# Fitting a nanobody to a YolD-like protein

A leucine on one of the target's helices lies at the heart of this site, touched by both CDR1 and CDR3 of the starting nanobody. The target is a YolD-like protein from Campylobacter, possibly just one domain of it.

Target: MKNDRAKIFSSFNPLSTLSKALREQERQASQKLEIDEAKAYENLEILSTLKPGDNISLTYHDGFDCIHLSGLTTQINLKLQKINIAKTEINFNDIYDITKNS

Starting binder: QVQLQESGGGLVQAGGSLRLSCAASAAAFILYNMGWYRQAPGKERAAAAAAYPDGNTYAADSVKGRFTISRDNAKNTVYLQMNSLKPEDTAVYYCAAEARLGYGLKYWGQGTQVTVSS

The two are predicted to dock like this:
Amino acid sequence: MKNDRAKIFSSFNPLSTLSKALREQERQASQKLEIDEAKAYENLEILSTLKPGDNISLTYHDGFDCIHLSGLTTQINLKLQKINIAKTEINFNDIYDITKNS
Amino acid sequence: QVQLQESGGGLVQAGGSLRLSCAASAAAFILYNMGWYRQAPGKERAAAAAAYPDGNTYAADSVKGRFTISRDNAKNTVYLQMNSLKPEDTAVYYCAAEARLGYGLKYWGQGTQVTVSS
Repeated sequence: MKNDRAKIFSSFNPLSTLSKALREQERQASQKLEIDEAKAYENLEILSTLKPGDNISLTYHDGFDCIHLSGLTTQINLKLQKINIAKTEINFNDIYDITKNS
Repeated sequence: QVQLQESGGGLVQAGGSLRLSCAASAAAFILYNMGWYRQAPGKERAAAAAAYPDGNTYAADSVKGRFTISRDNAKNTVYLQMNSLKPEDTAVYYCAAEARLGYGLKYWGQGTQVTVSS
């Protein structure tokens, strides 16, 4: 009787939502890059100059991991602070590093 | 990095108006949250108004309807129009610039004194 109730609750994966939330917090904390003020300032200046078609490389946090992307910008929204590279939309606040490729 | 210079403070009678200006030395000015904070004698510095890159603004309840913030992105300048001034508005007013980009950036001006006499 006790085992049947425990199995019913444990066989519903009660960790699917809670465990995911804990993993996201741990990932975000463990993946948070420490960049200095000078680098943050440089990133902001580059972002303010971007136009569709610019070739860029960037590193950003996607909510889980630190991801590196390179490619052509397809859309820049300075008002909403978002950039699109191919199929990926990235918030400026999530960017750790960005450079223009020459 | 960013330097902020306030101007327009001074002495004014209650019911009067002042317009504060803050010139910013920031190439990416359009990406900063711009704001005005104030610190009255013996009190903590508190937010009075803010202007965001998306065009939205904020005003503290104590100044709502009397203070209007605006920004001119072409001139890298933010303004605070202060109307119907009260003696309790007496404070040092600080311009602030903030950006959240992987690392919080926050810069302060030196402050400008506003004194409202009864």

All structures, and all verdicts on binding, are computed rather than measured. Numbering is sequential along each chain, without antibody conventions. Each step makes swaps in the template, the best binder so far.

## Step 1

Problem: Suppose L101M were present in CDR3. Would binding suffer?

Solution: No, it is predicted to improve. Leu101 rests on the target's Asn43, Leu44, Leu47 and Phe92. Methionine gives up Leu47 but reaches Ile35 and Ala40, its flexibility perhaps suiting this hydrophobic patch. The binder shifts, and its Tyr103 trades Ile35 for Glu34. Met101 joins the template.

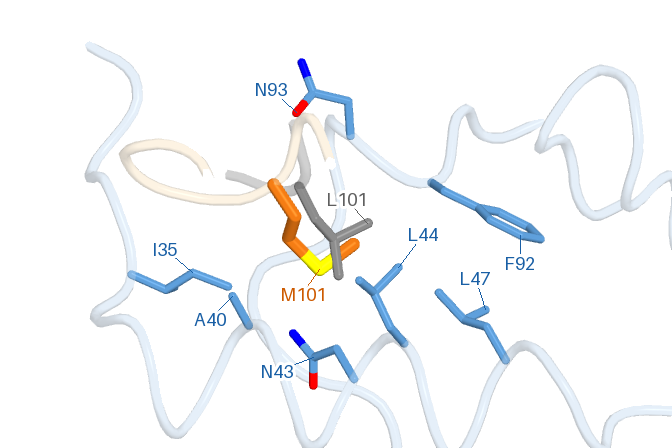
L101M (old side chain gray, new orange) among target residues (blue) including Ile35, Leu44 and Phe92. In every panel, a dashed line is a polar contact in that particular model; the text goes by what most predictions agree on, which may be fewer bonds.

## Step 2

Problem: Is binding enhanced by A99N in CDR3?

Solution: No, the prediction is much poorer. Ala99 only grazes the target's Leu44, and the variant has no reliable pose. A larger, polar group may fit badly here.

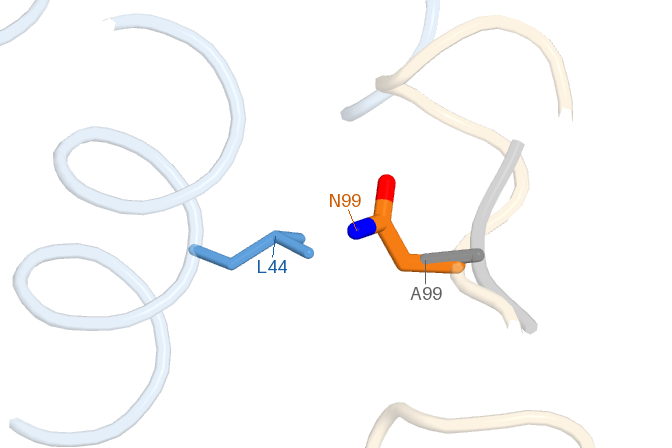
A99N, overlaid on the template's pose, by target Leu44.

## Step 3

Problem: What would you expect from P53S+L105V?

Solution: Expect far weaker binding. CDR2's Pro53 skims the target's Lys79 and Gln81, while CDR3's Leu105 lies against Glu37 and Ala40. No convincing pose emerges, and this step cannot apportion blame.

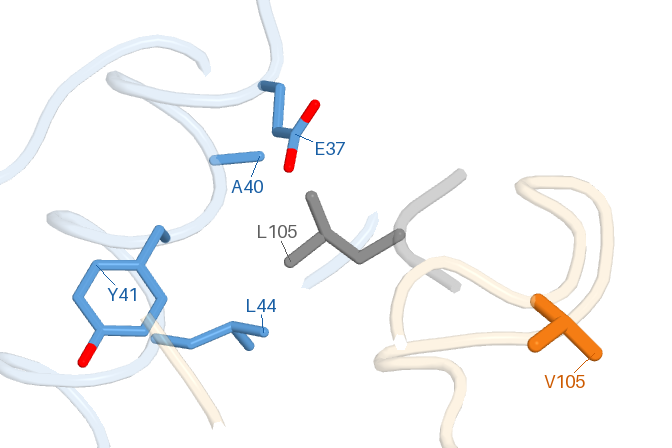
L105V, overlaid on the template's pose, near target Glu37 and Ala40.

## Step 4

Problem: Suppose CDR1 carried L31G. Would the binder be poorer?

Solution: Yes, far poorer in the model, with no dependable pose. Leu31 touches the target's Leu44, Ser48, Leu78, Gln81 and Phe92, and its backbone hydrogen-bonds to Gln81. Glycine presumably removes a hydrophobic anchor.

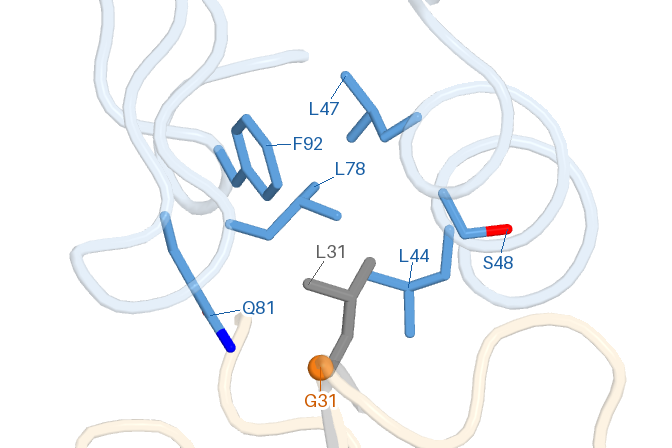
L31G, overlaid on the template's pose, amid target Leu44, Leu78 and Phe92.

## Step 5

Problem: Does L105V alone enhance binding?

Solution: No, predicted binding falls sharply, and the pose is uncertain. Shorter valine may not reach the target's Glu37 and Ala40. This swap could suffice to explain step 3.

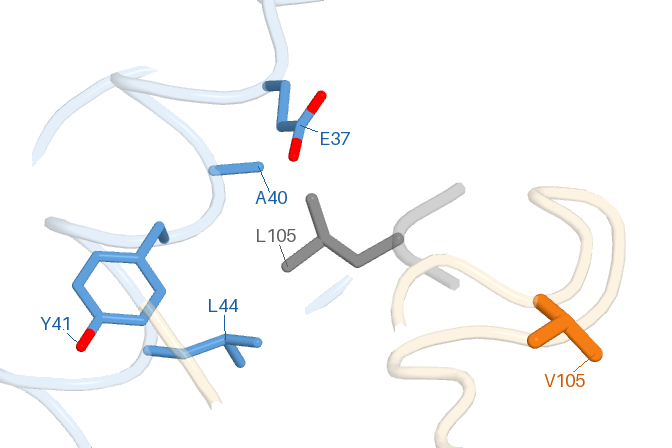
L105V, overlaid on the template's pose, facing target Glu37 and Ala40.

## Step 6

Problem: What would you expect from P53W+L105K?

Solution: Expect much weaker binding, without a trustworthy pose. Tryptophan might crowd the target's Lys79 and Gln81, or lysine might replace leucine's packing poorly despite nearby Glu37. We cannot separate the two.

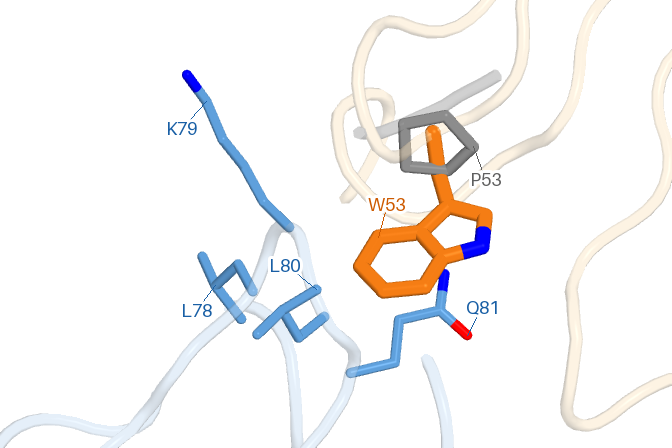
P53W, overlaid on the template's pose, near target Lys79 and Gln81.

## Step 7

Problem: Suppose I30T+P53S were present. Would binding weaken?

Solution: Yes, by prediction. CDR1's Ile30 leans on the target's Leu78, and threonine loses that contact. Ser53 gains a hydrogen bond to Gln81, while the binder's Val2 and Tyr107 meet Tyr41 and Glu37, respectively. The lost hydrophobic contact may outweigh these gains, though neither swap is tested alone.

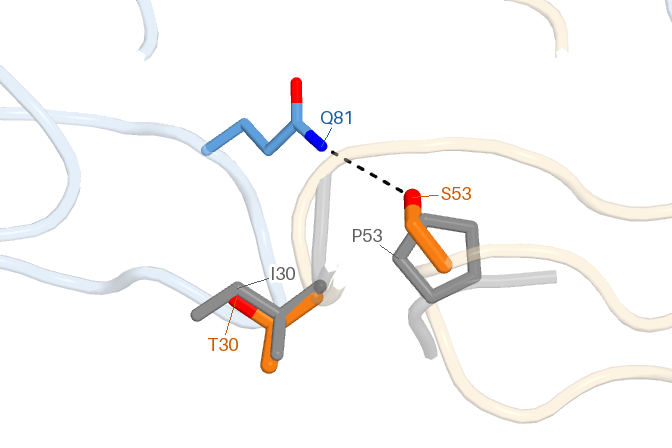
I30T+P53S with target Gln81, the old binder overlaid on the new pose.

## Step 8

Problem: Is binding enhanced by M101G?

Solution: No, computed binding is greatly diminished, and no credible pose remains. Glycine cannot cover the target's Ile35, Ala40, Leu44 and Phe92, suggesting that position 101 needs a substantial hydrophobic side chain.

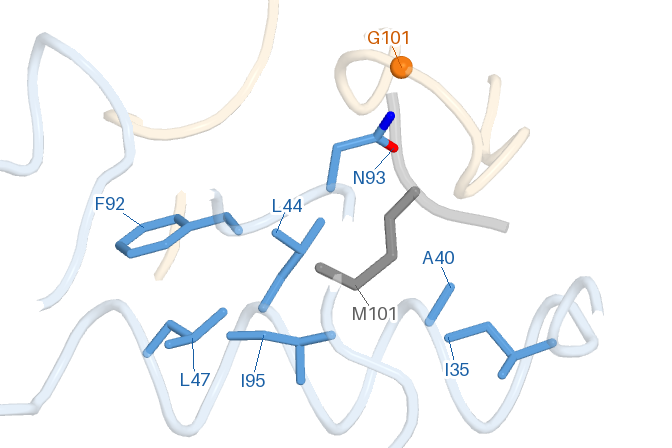
M101G, overlaid on the template's pose, by target Ile35, Leu44 and Phe92.

## Step 9

Problem: What would you expect from D54S in CDR2?

Solution: Expect weaker binding. Both residues merely brush the target's Lys79, so contacts explain little, although the pose moves. Aspartate's charge may help near that lysine.

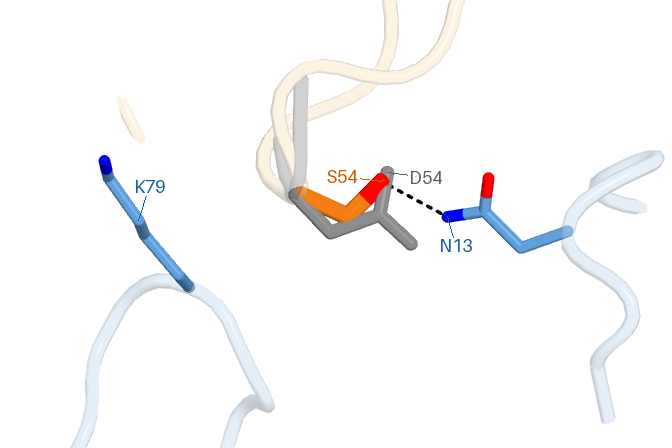
D54S near target Asn13 and Lys79.

## Step 10

Problem: Suppose P53N were present. Would the binder be poorer?

Solution: No, it is predicted to be better. Where proline makes glancing contact, asparagine hydrogen-bonds to the target's Gln81 and the backbone of Leu78. These bonds plausibly outweigh the binder's Tyr32 leaving Leu44 as the pose adjusts. Asn53 is kept.

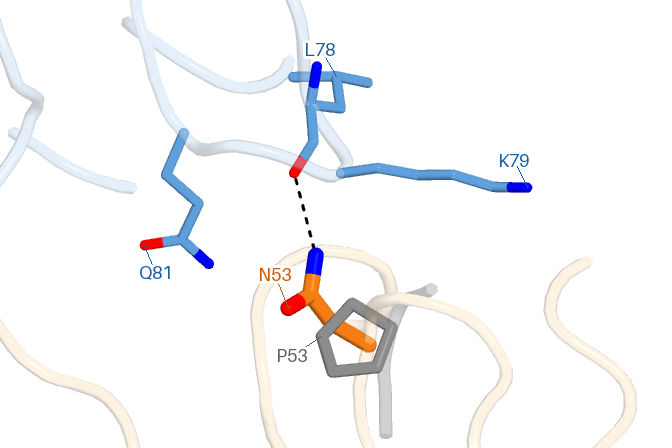
P53N with target Leu78, Lys79 and Gln81, the old binder overlaid on the new pose.

## Step 11

Problem: Is binding enhanced by G104L+K106R in CDR3?

Solution: Yes, in the model. Neither old residue holds a steady target contact, nor does Leu104, and Arg106 just grazes the target's Phe9. The benefit may be indirect: as the binder shifts, its Arg100 meets Asn93, Gly102 forms a backbone-to-backbone hydrogen bond with Asn93, and Tyr32 regains Leu44, though Met101 leaves Ile35. Both swaps are kept, their shares unknown.

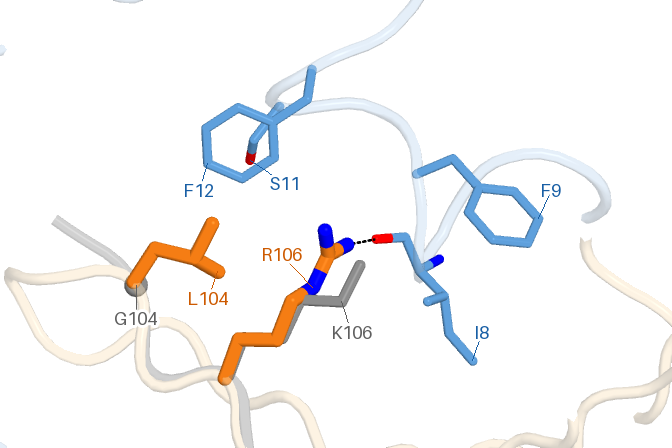
G104L+K106R near target Phe9, the old binder overlaid on the new pose.

## Step 12

Problem: What would you expect from A28G in CDR1?

Solution: Expect stronger binding. Ala28 contacts the target's Leu44 and Glu45, with a backbone hydrogen bond to Glu45, whereas glycine only skims Leu44 and Ser48. Yet the binder's Ala27 picks up Glu45, Asn33 reaches Phe9 and Ala47 reaches Ile8, while Met101 loses Asn43. Glycine perhaps lets the loop settle. It enters the template.

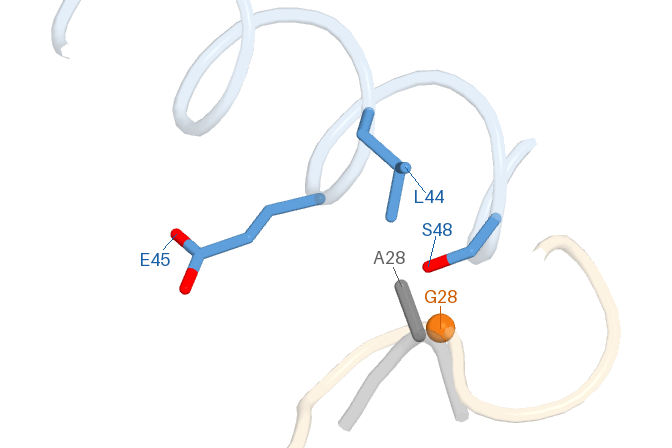
A28G beside target Leu44, Glu45 and Ser48.

## Step 13

Problem: Suppose L105F were present. Would binding suffer?

Solution: Yes, the model says so. Phenylalanine adds the target's Asp36 to Glu37 and Ala40, but the pose shifts. Despite new contacts with Tyr41 and Asn43, the binder's Gly102 loses a backbone hydrogen bond with Ile35, and Tyr103 leaves Ile35 and Asp36. Valine seems too small here and phenylalanine too bulky.

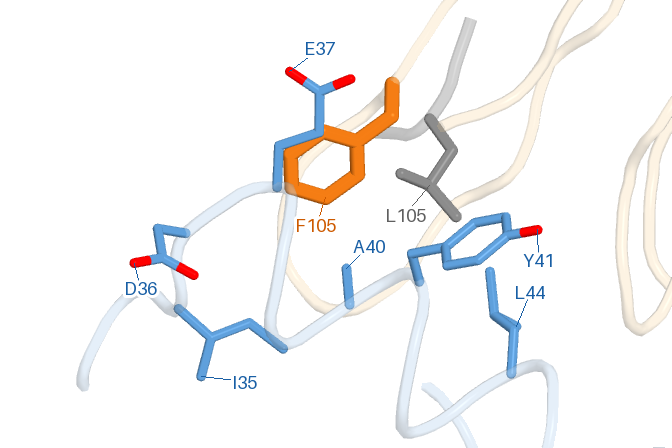
L105F against target Asp36, Glu37 and Ala40.

## Step 14

Problem: Is binding enhanced by N53D?

Solution: No, it is predicted to diminish. Aspartate keeps the bond to the target's Gln81 and gains a salt bridge with Arg5, while the binder's Ala50 meets Phe9. But the bond to Leu78's backbone disappears, suggesting that asparagine's ability to donate it matters more.

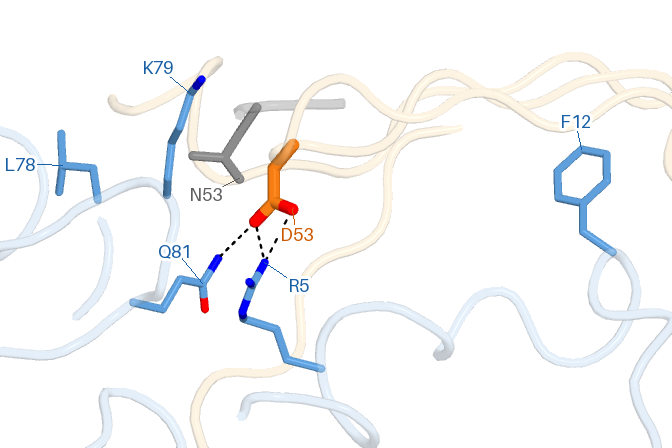
N53D with target Arg5, Leu78 and Gln81.

## Step 15

Problem: What would you expect from Y103K in CDR3?

Solution: Expect roughly unchanged binding. Like tyrosine, lysine lies along the target's Glu34, Ile35, Asp36 and Glu37. Its added salt bridge with Glu34 may only offset the lost ring. The template keeps tyrosine.

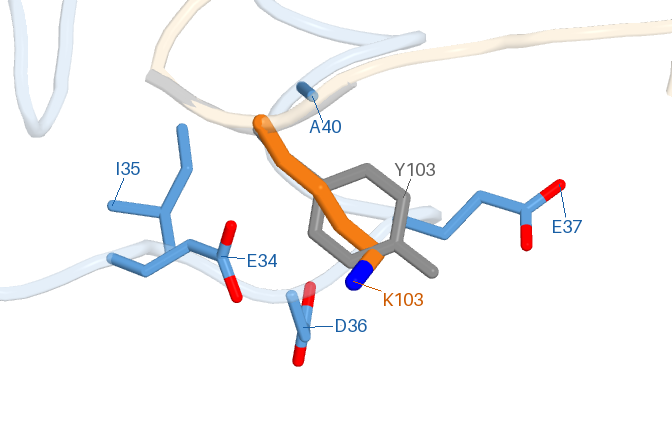
Y103K along target Glu34, Ile35, Asp36 and Glu37.

## Step 16

Problem: Suppose CDR2 carried Y58R. Would the binder be poorer?

Solution: No, predicted binding is about as good. Tyr58 touches the target's Ile8 and arginine finds no steady partner, so this contact appears dispensable. The template stands.

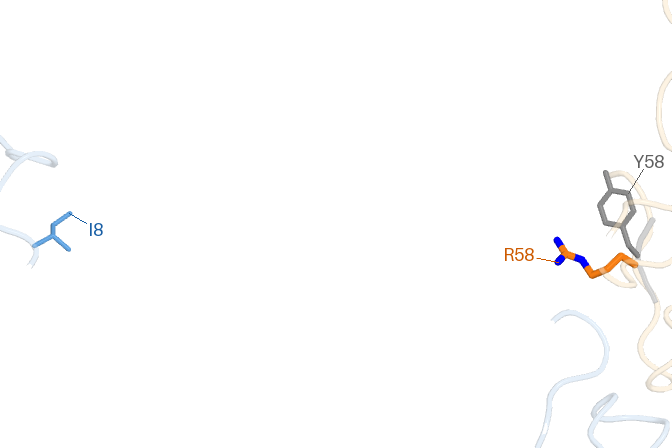
Y58R near target Ile8.

## Step 17

Problem: Is binding enhanced by Y52T+L105V?

Solution: No, the prediction is far weaker, with no secure pose. CDR2's Tyr52 rests on the target's Ile8 and hydrogen-bonds to its backbone. Threonine may fall short, but L105V is damaging alone in step 5, so its partner's effect is unclear.

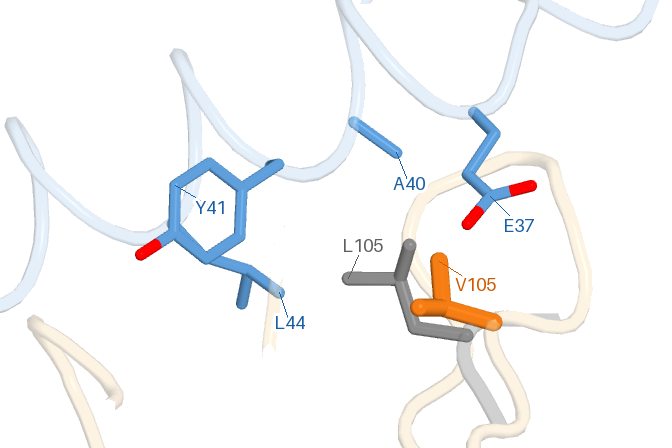
L105V by target Glu37 and Ala40.

## Step 18

Problem: What would you expect from G28R+Y52I?

Solution: Expect much weaker binding. Arg28 presses on the target's Leu44 and Ser48, hydrogen-bonding to the serine, but Ile52 loses tyrosine's hold on Ile8. The pose moves, parting the binder's Ala27 from Glu45, Leu31 from Ser48 and Ala50 from Ile8. Either swap could be responsible.

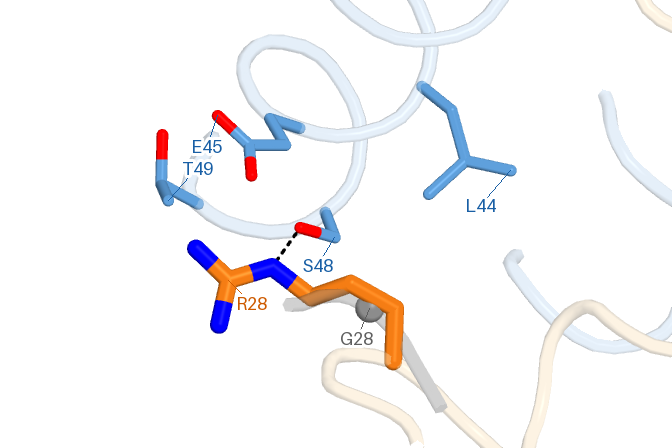
G28R beside target Leu44, Glu45 and Ser48.

## What the target wants

The best design is the template from step 12, carrying A28G+P53N+L101M+G104L+K106R. It is predicted to bind far better than the start, with a confidently modelled interface.

Final binder: QVQLQESGGGLVQAGGSLRLSCAASAAGFILYNMGWYRQAPGKERAAAAAAYNDGNTYAADSVKGRFTISRDNAKNTVYLQMNSLKPEDTAVYYCAAEARMGYLLRYWGQGTQVTVSS

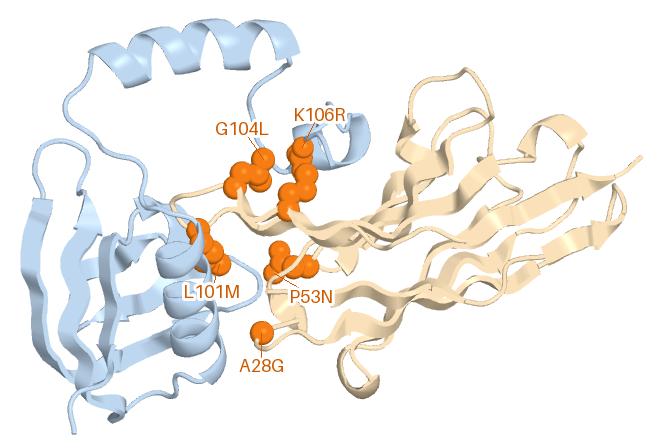
The final complex, target pale blue and binder pale orange, with changed side chains as orange spheres.

The predictions favor two hydrophobic anchors, the binder's Leu31 and Met101, on the target's Leu44 and Phe92, plus a leucine at 105 against Glu37 and Ala40. They favor a neutral amide at 53 linking Leu78's backbone and Gln81, aspartate at 54 near Lys79, and glycine at 28. Leu104 and Arg106 are supported only as a pair. Ile30 and Tyr52 look worth keeping, though neither is changed alone, while 103 tolerates lysine and 58 arginine.

The models argue against stripping either anchor, resizing Leu105 or putting asparagine at 99. A new salt bridge or hydrogen bond is no guarantee of better predicted binding, so always ask what the rest of the interface gives up for it.